The target is a PUM-HD domain-containing protein from Bilateria, a member of the Pumilio family of RNA-binding proteins. The sequence used here may be just one domain of it.

Target sequence: MQVCNLSTHPYGCRVIQRVLEHCTAEQKRPVLDQLHLHIRALIVDQYGNYVIQHVIEHGSADDRNRIVKEIQGEVLQFAQHKFASNVIEKCLTSGEPHHKSALITEVCGGPNDTSTPLLAMMKDQFANYVVQKMLDVADSAHRKKMMLAIKPHIPALRKYNYGKHIIRIVITGNPGN

The starting design is a 72-residue minibinder: MLSLESLIEIIIKLLIEDVREETGGDSNEKLSPDDMEDIFEFIREAAKIIFPNDKEGEEILERWRKRVKKKE

Structure prediction before any mutation:
């Protein structure tokens, strides 16, 4: 309760961030334990999302795993969220390789899927940046899978300003500048 | 192990820097006295979690409260 209230306050969140940055693993454990009780609420908060990003950056591998587990199964919904999308991007940049792979696999869909989360994400004002980050961090197998999943939708995507950077990446085969 | 005094110093100094960065480096914007009291209370709450048996924190915070007021 106490740590959650601080983490959603404009200045309180900064106090928590300094603790996460500068305290030893032992010192910050009681703070981290309280943060884990409220991950879903913090992820969608205008200040709490930065605190969760700091946990990803400065926490243990177990701390990162517990955050990714709250996101799995709901990547599309969180990626369309103004603040939670930032947490997903942080998971993609600072997470473990298997966490990155799991998040990318979730949005790619199976080989028989005609409607994947990728199309909805590419049309969305926030989730399109998550797709771009996924393309940036994906290994060659996942990147190829994503590009193949995106290519059929390129005509529909030309209507959206959000999609033009993704279209350029897919057509040229290069990561976005 | 980070000491309580060092933690308090780090938080106060870096929090002031964070506010200046959010305002684009404009040094004329200052935290209100009410904002500063909230910050000291937040530091106290965090310190109680991390250093639950410490008795020096209130004296350290009071020294910093006086130091910050002198710069106004």
């Amino acid at each position: 309760m106490q740590v959650c209230n601080l983490s959603t306050h404009p200045y309180g969140c900064r106090v928590i961030q300094r603790v996460l940055e500068h305290c030893t693993a032992e010192q910050k454990r009681p703070v981290l334990d309280q943060l884990h009780l409220h991950i879903r609420a913090l992820i969608v908060d205008q200040y709490g999302n930065y605190v969760i990003q700091h946990v990803i950056e400065h926490g243990s591998a177990d701390d990162r795993n517990r955050i990714v587990k709250e996101i799995q199964g709901e990547v599309l919904q969180f990626a369309q969220h103004k603040f939670a999308s930032n947490v997903i991007e942080k998971c993609l940049t600072s997470g473990e390789p298997h966490h990155k792979s799991a998040l990318i696999t979730e949005v790619c869909g199976g080989p028989n899927d005609t409607s994947t989360p990728l199309l909805a994400m590419m049309k969305d004002q926030f989730a399109n940046y998550v797709v771009q980050k996924m393309l940036d961090v994906a290994d060659s197998a996942h990147r190829k899978k994503m590009m193949l999943a995106i290519k059929p939708h390129i005509p529909a995507l030309r209507k959206y300003n959000y999609g033009k950077h993704i279209i350029r990446i897919v057509i040229t085969g290069n990561p976005g500048n | 192990m980070l000491s309580l005094e060092s933690l308090i110093e780090i938080i106060i100094k870096l929090l002031i820097e964070d506010v200046r960065e959010e305002t684009g480096g404009d040094s004329n914007e200052k935290l209100s006295p009410d904002d500063m009291e909230d910050i000291f209370e937040f530091i106290r709450e965090a310190a109680k979690i991390i250093f639950p048996n410490d008795k020096e924190g209130e004296e350290i915070l009071e020294r910093w409260r006086k130091r910050v007021k002198k710069k106004e």

The site is a mostly helical surface near the target's N-terminus. It offers nonpolar side chains (Leu6, Val15, Val19, Pro30, Val31), the rings of His9, Tyr11 and His22, the positive charges of Arg14 and Arg18, and the polar Gln27. The binder meets it with its first two helices and adjoining loops.

Nothing here was measured: all structures and outcomes are computed predictions. Each design is made from the best so far, called the template, and its changes carry forward only if it outranks that template.

## Design 1: positions 2, 7 and 42

The binder takes phenylalanine in place of Leu2, isoleucine in place of Leu7 and tyrosine in place of Phe42. Predicted affinity falls sharply. Tyr42 keeps the old contacts and adds a hydrogen bond to the target's His9, while Ile7 still touches the target's Cys23. Phe2, however, loses leucine's packing against His22 and Cys23, which may be part of the cost.

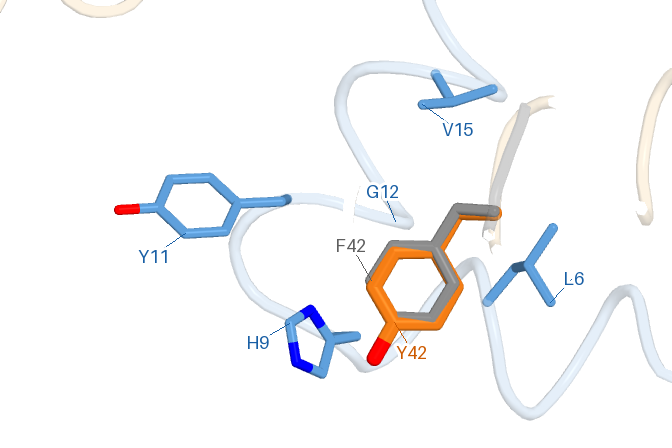
Tyrosine in place of Phe42 near the target's Leu6, His9 and Tyr11, with the old side chain gray, the new one orange and target residues blue. Here and below, any dashes link polar atoms that lie close in one sampled model; the text follows the consensus of the predictions, so the two can differ.

## Design 2: positions 2 and 22

With asparagine in place of Leu2 and isoleucine in place of Glu22, the design ranks far lower. Small, polar Asn2 gives up leucine's hold on the target's His22, Cys23 and Gln27. Ile22 lies against the target's Arg14 but cannot form glutamate's salt bridge. Either loss could matter.

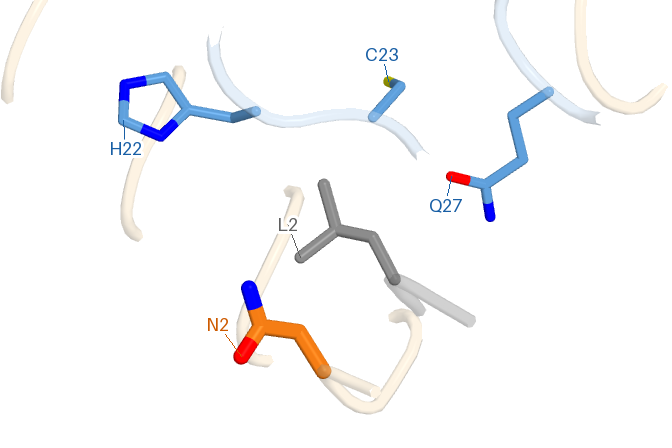
Asparagine in place of Leu2, with the target's His22, Cys23 and Gln27.

## Design 3: positions 10 and 42

Leucine in place of Ile10 and asparagine in place of Phe42 leave predicted affinity about the same, so the template stays. Leu10 covers the target's His22 as isoleucine did. Asn42 retains the target's Leu6, His9 and Gly12 but loses Tyr11, which the binder's Asp38 now touches. An aromatic ring at 42 appears dispensable, at least in this pairing.

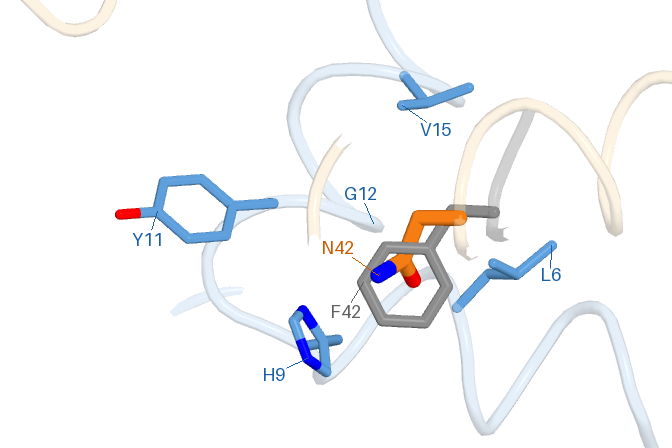
Asparagine in place of Phe42, with the target's Leu6, His9, Tyr11 and Gly12.

## Design 4: positions 18, 43 and 50

This design has serine in place of Asp18 and alanine in place of both Ile43 and Ile50. The calculation strongly disfavors it. Ser18 hydrogen-bonds to the target's Arg14, but the salt bridge with Arg18 is gone. Ala43 no longer reaches the target's Val15, and Ala50 loses its Val19 and Val31. Shortening the side chains probably sacrifices both charge pairing and nonpolar burial.

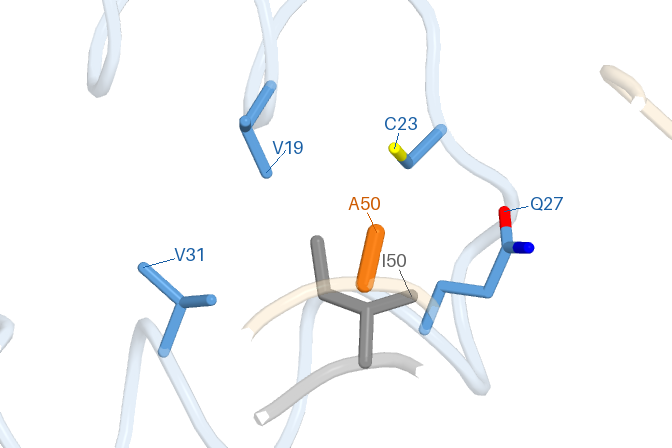
Alanine in place of Ile50, with the target's Val19, Cys23, Gln27 and Val31.

## Design 5: positions 45 and 51

Glutamine in place of Glu45 comes with tyrosine in place of Phe51. The design is more likely to bind, by the model, and becomes the template. Gln45 rests on the target's Leu6 as glutamate did, without bringing a charge to a nonpolar neighbor. Phe51 only grazed the target's Gln27, whereas tyrosine, with its added hydroxyl, hydrogen-bonds to it. The binder's Leu7 also picks up the target's Val19. Either change could account for the gain.

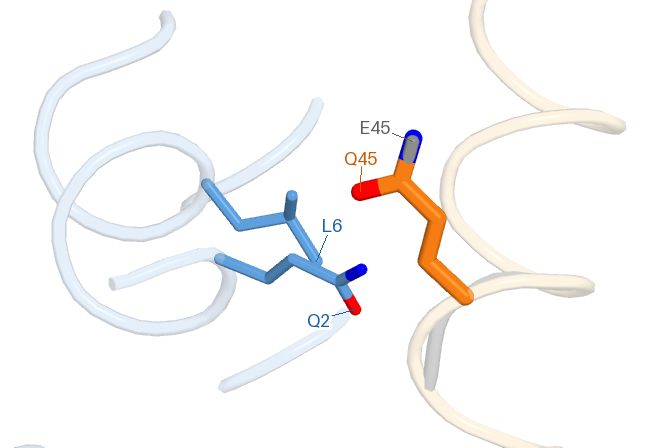
Glutamine in place of Glu45, with the target's Gln2 and Leu6.

## Design 6: positions 39, 43 and 50

The second helix receives threonine in place of Ile39, leucine in place of Ile43 and alanine in place of Ile50. This ranks far lower, and the model cannot place the binder reliably. In the template, Ile39 meets the target's Tyr11, Ile43 brushes its Val15, and Ile50 covers its Val19, Gln27 and Val31. Thinning this nonpolar face is a plausible cause, though there are no trustworthy new contacts to check.

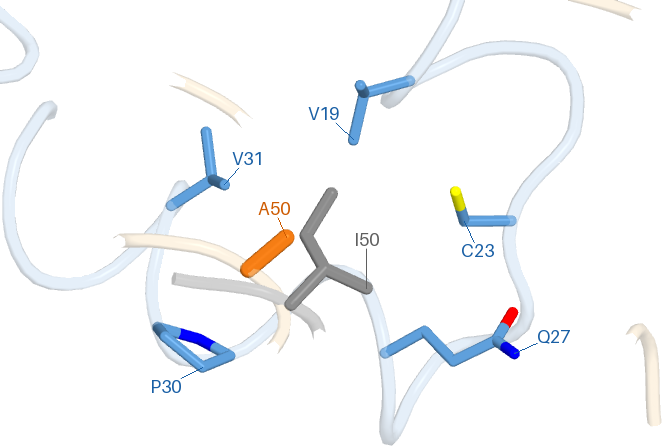
Alanine in place of Ile50, with the target's Val19, Gln27, Pro30 and Val31.

## Design 7: positions 10 and 22

Valine in place of Ile10, together with lysine in place of Glu22, is computed to be unfavorable. Val10 still touches the target's His22. Lys22 puts a positive charge beside the target's Arg14, where there had been a salt bridge, so repulsion is the likelier explanation.

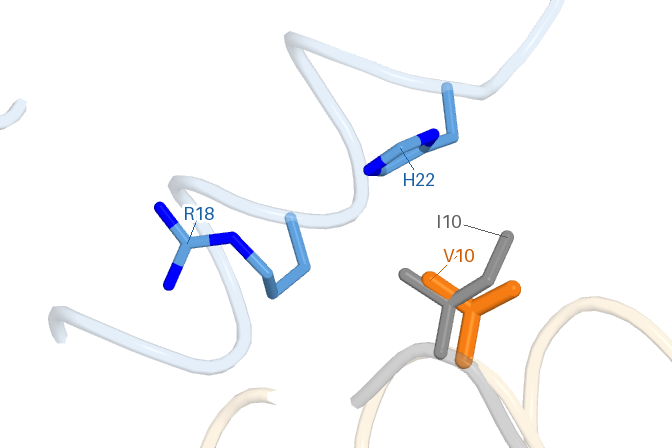
Valine in place of Ile10, with the target's Arg18 and His22.

## Design 8: positions 10 and 15

With alanine in place of Ile10 and phenylalanine in place of Leu15, predicted affinity falls. Ala10 is too short to hold the target's His22. Phe15 extends beyond leucine's contact with Arg14 to the target's Tyr11 and Val15, but the binder's Asp18 loses its salt bridge to Arg18 and the binder's Val19 leaves Tyr11. The ring may crowd its neighbors.

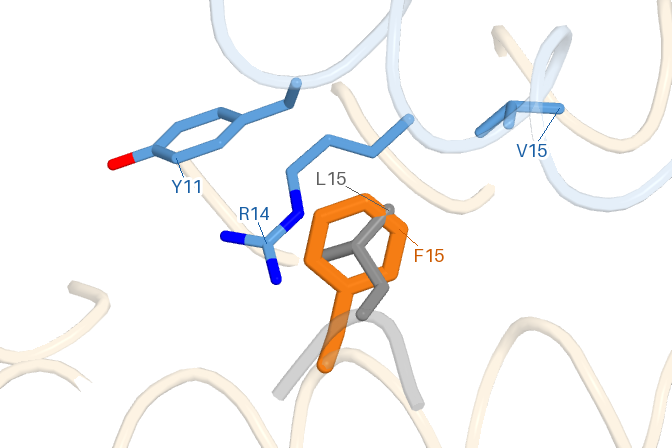
Phenylalanine in place of Leu15, with the target's Tyr11, Arg14 and Val15.

## Design 9: positions 10, 14 and 39

The changes are leucine in place of Ile10, valine in place of Leu14 and lysine in place of Ile39. By the model, this design is much less likely to bind, and its position on the target is uncertain. Leu10 was tolerated in design 3, so suspicion falls on the others. Valine may fall short of the target's Arg18, where Leu14 rested, and lysine brings charge to a nonpolar contact with the target's Tyr11.

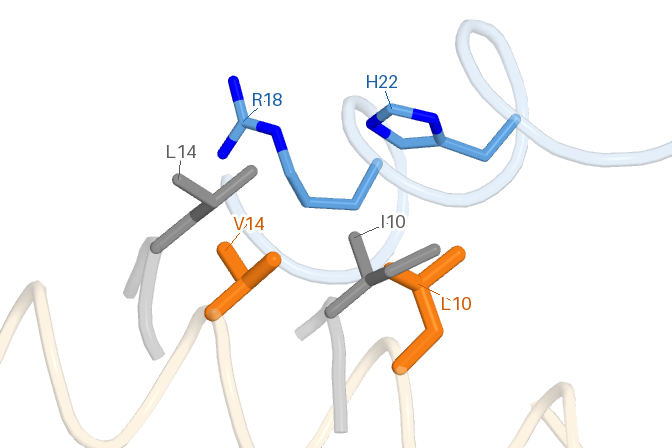
Valine in place of Leu14 and leucine in place of Ile10, with the target's Arg18 and His22.

## Design 10: positions 10, 15 and 42

Here the binder has histidine in place of Ile10, tryptophan in place of Leu15 and serine in place of Phe42. It ranks far below the template. His10 adds a hydrogen bond to the target's His22, and Trp15 spreads over the target's Tyr11, Arg14 and Val15. Ser42 only skims the patch from Leu6 to Gly12 that phenylalanine covered. Lost packing there and excess bulk at 15 could both contribute.

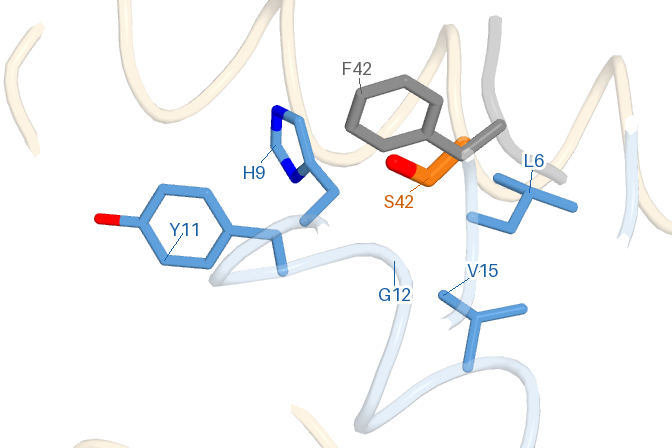
Serine in place of Phe42, with the target's Leu6, His9, Tyr11 and Gly12.

## Design 11: positions 15, 22 and 23

The first helix receives valine in place of Leu15, isoleucine in place of Glu22 and leucine in place of Thr23. Predicted affinity rises, and all three changes join the template. Position 15 shifts from the target's Arg14 to its Val15 and Arg18. Ile22 trades the Arg14 salt bridge for packing on the target's Tyr11, which Leu23 lightly touches, unlike threonine.

The binder's Asp18 now pairs with both arginines, perhaps making up for the missing glutamate, and its Leu2 leaves His22 and Cys23 as Leu7 gains His22. Ile22 also appeared in design 2, so its value may depend on the changes that accompany it.

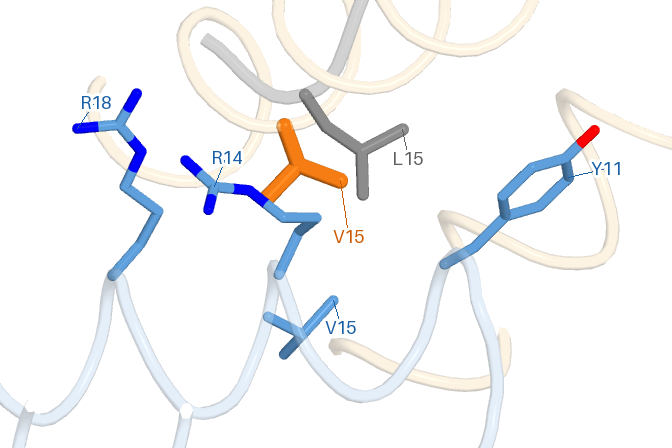
Valine in place of Leu15, with the target's Tyr11, Arg14, Val15 and Arg18.

## Design 12: positions 42 and 50

Leucine in place of Phe42 and alanine in place of Ile50 are disfavored by the calculation. Leu42 touches the same target residues as phenylalanine. Ala50 keeps the target's Gln27 but loses Val31, which makes the shorter side chain at 50 the more likely cause.

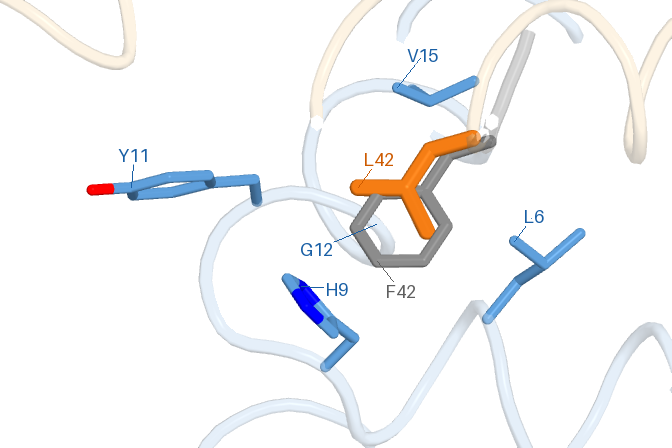
Leucine in place of Phe42, with the target's Leu6, His9, Tyr11 and Gly12.

## Design 13: positions 42, 50 and 67

Leucine in place of Phe42 and alanine in place of Ile50 return, now with glutamine in place of Arg67. This design also ranks below the template. Position 67, in the binder's third helix, has no lasting target contact either way, and the contact with the target's Val31 is again missing.

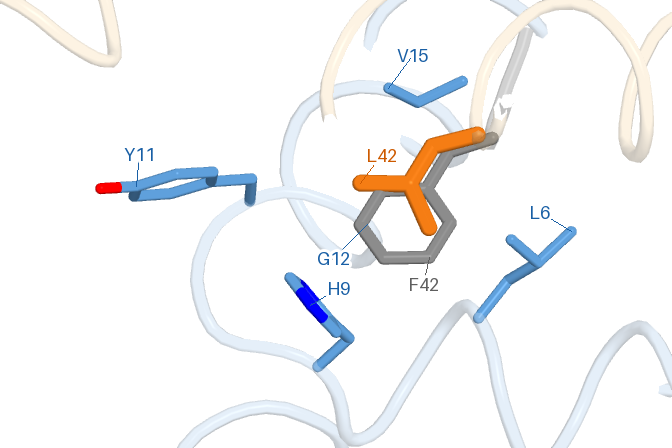
Leucine in place of Phe42, beside the target's Leu6, His9, Tyr11 and Val15.

## Design 14: positions 15 and 50

With lysine in place of the binder's Val15 and methionine in place of Ile50, predicted affinity drops steeply, and no dependable binding geometry emerges. Lysine would bring positive charge to a position facing the target's Val15 and Arg18. Flexible methionine may also fit the target's Gln27 and Val31 less snugly than isoleucine.

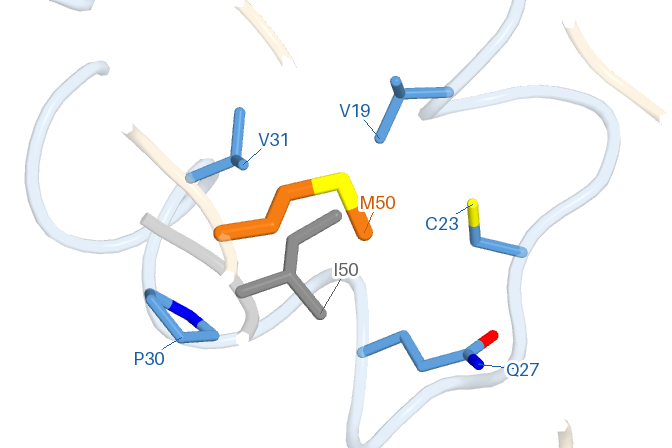
Methionine in place of Ile50, with the target's Val19, Gln27, Pro30 and Val31.

## Design 15: positions 7 and 15

Histidine in place of Leu7 and phenylalanine in place of the binder's Val15 are computed to be highly unfavorable. The model finds no convincing placement, so any explanation is tentative. Histidine makes the contact with the target's His22 and Cys23 more polar, and a ring at 15 may be too large, as suspected in designs 8 and 10.

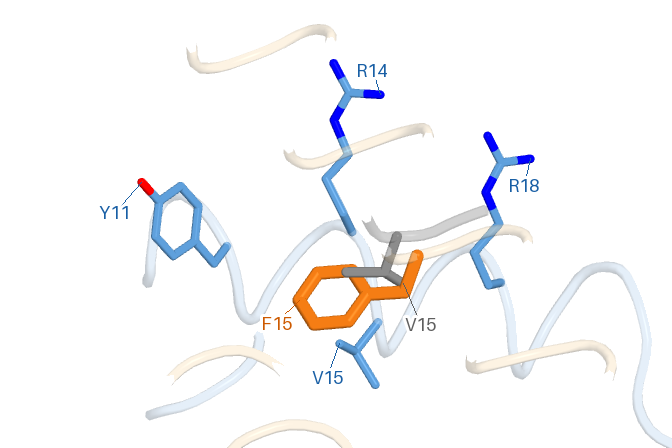
Phenylalanine in place of the binder's Val15, with the target's Tyr11, Arg14, Val15 and Arg18.

## Design 16: positions 7, 18 and 23

This design carries phenylalanine in place of Leu7, asparagine in place of Asp18 and glutamine in place of Leu23. It is far less likely to bind, by the model. Phe7 exchanges the target's His22 for its Val19, and the binder's Ile10 loses His22 too. Neutral Asn18 swaps the salt bridges for a hydrogen bond to the target's Arg14. Gln23 gains a hydrogen bond to the target's Tyr11, apparently too little to compensate.

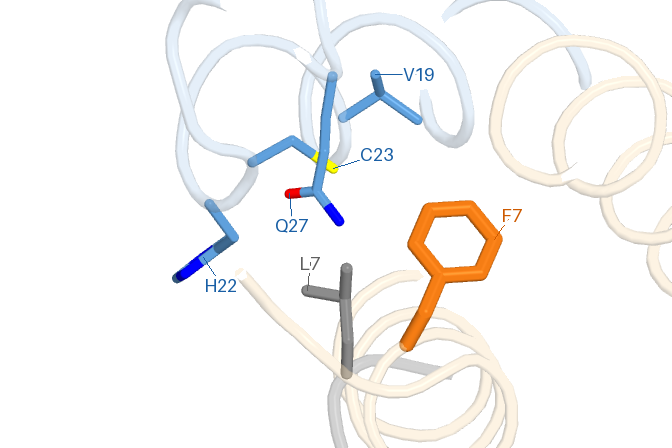
Phenylalanine in place of Leu7, with the target's Val19, His22, Cys23 and Gln27.

## What this target wants

The best design overall is design 11, which carries Val15, Ile22, Leu23, Gln45 and Tyr51. It ranks far above the start, with a confidently predicted interface.

Final sequence: MLSLESLIEIIIKLVIEDVREILGGDSNEKLSPDDMEDIFEFIRQAAKIIYPNDKEGEEILERWRKRVKKKE

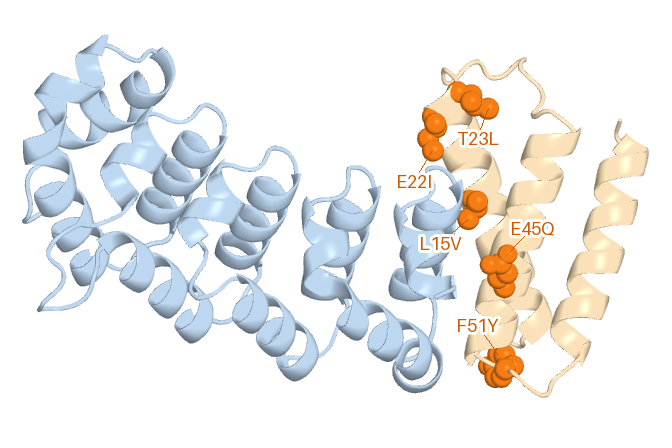
The final complex, with the target pale blue, the binder pale orange and side chains that differ from the start as orange spheres.

Because changes came in groups, the preferences at single positions are inferences. On the binder's first helix, the predictions favor aliphatic side chains at 7, 10, 11 and 14, covering the target's Arg18, Val19, His22 and Cys23. They favor a compact valine at 15, an aspartate at 18 to pair with the target's Arg14 and Arg18, and nonpolar residues at 19 and 22 against its Tyr11, which the binder's Asp35 also hydrogen-bonds.

On the second helix, they favor enough bulk at 42 to reach the target's Leu6, His9 and Gly12, with phenylalanine retained and asparagine tolerated. Isoleucines at 43, 49 and 50 cover the target's Val15, Pro30 and Val31. Neutral glutamine at 45 beside Leu6 and a tyrosine at 51 bonding to Gln27 are favored as a pair.

The predictions argue against lysine facing the target's arginines, aromatic rings at 15, removing the charge at 18 and shortening Ile50. New hydrogen bonds often failed to rescue designs that also gave up packing or salt bridges.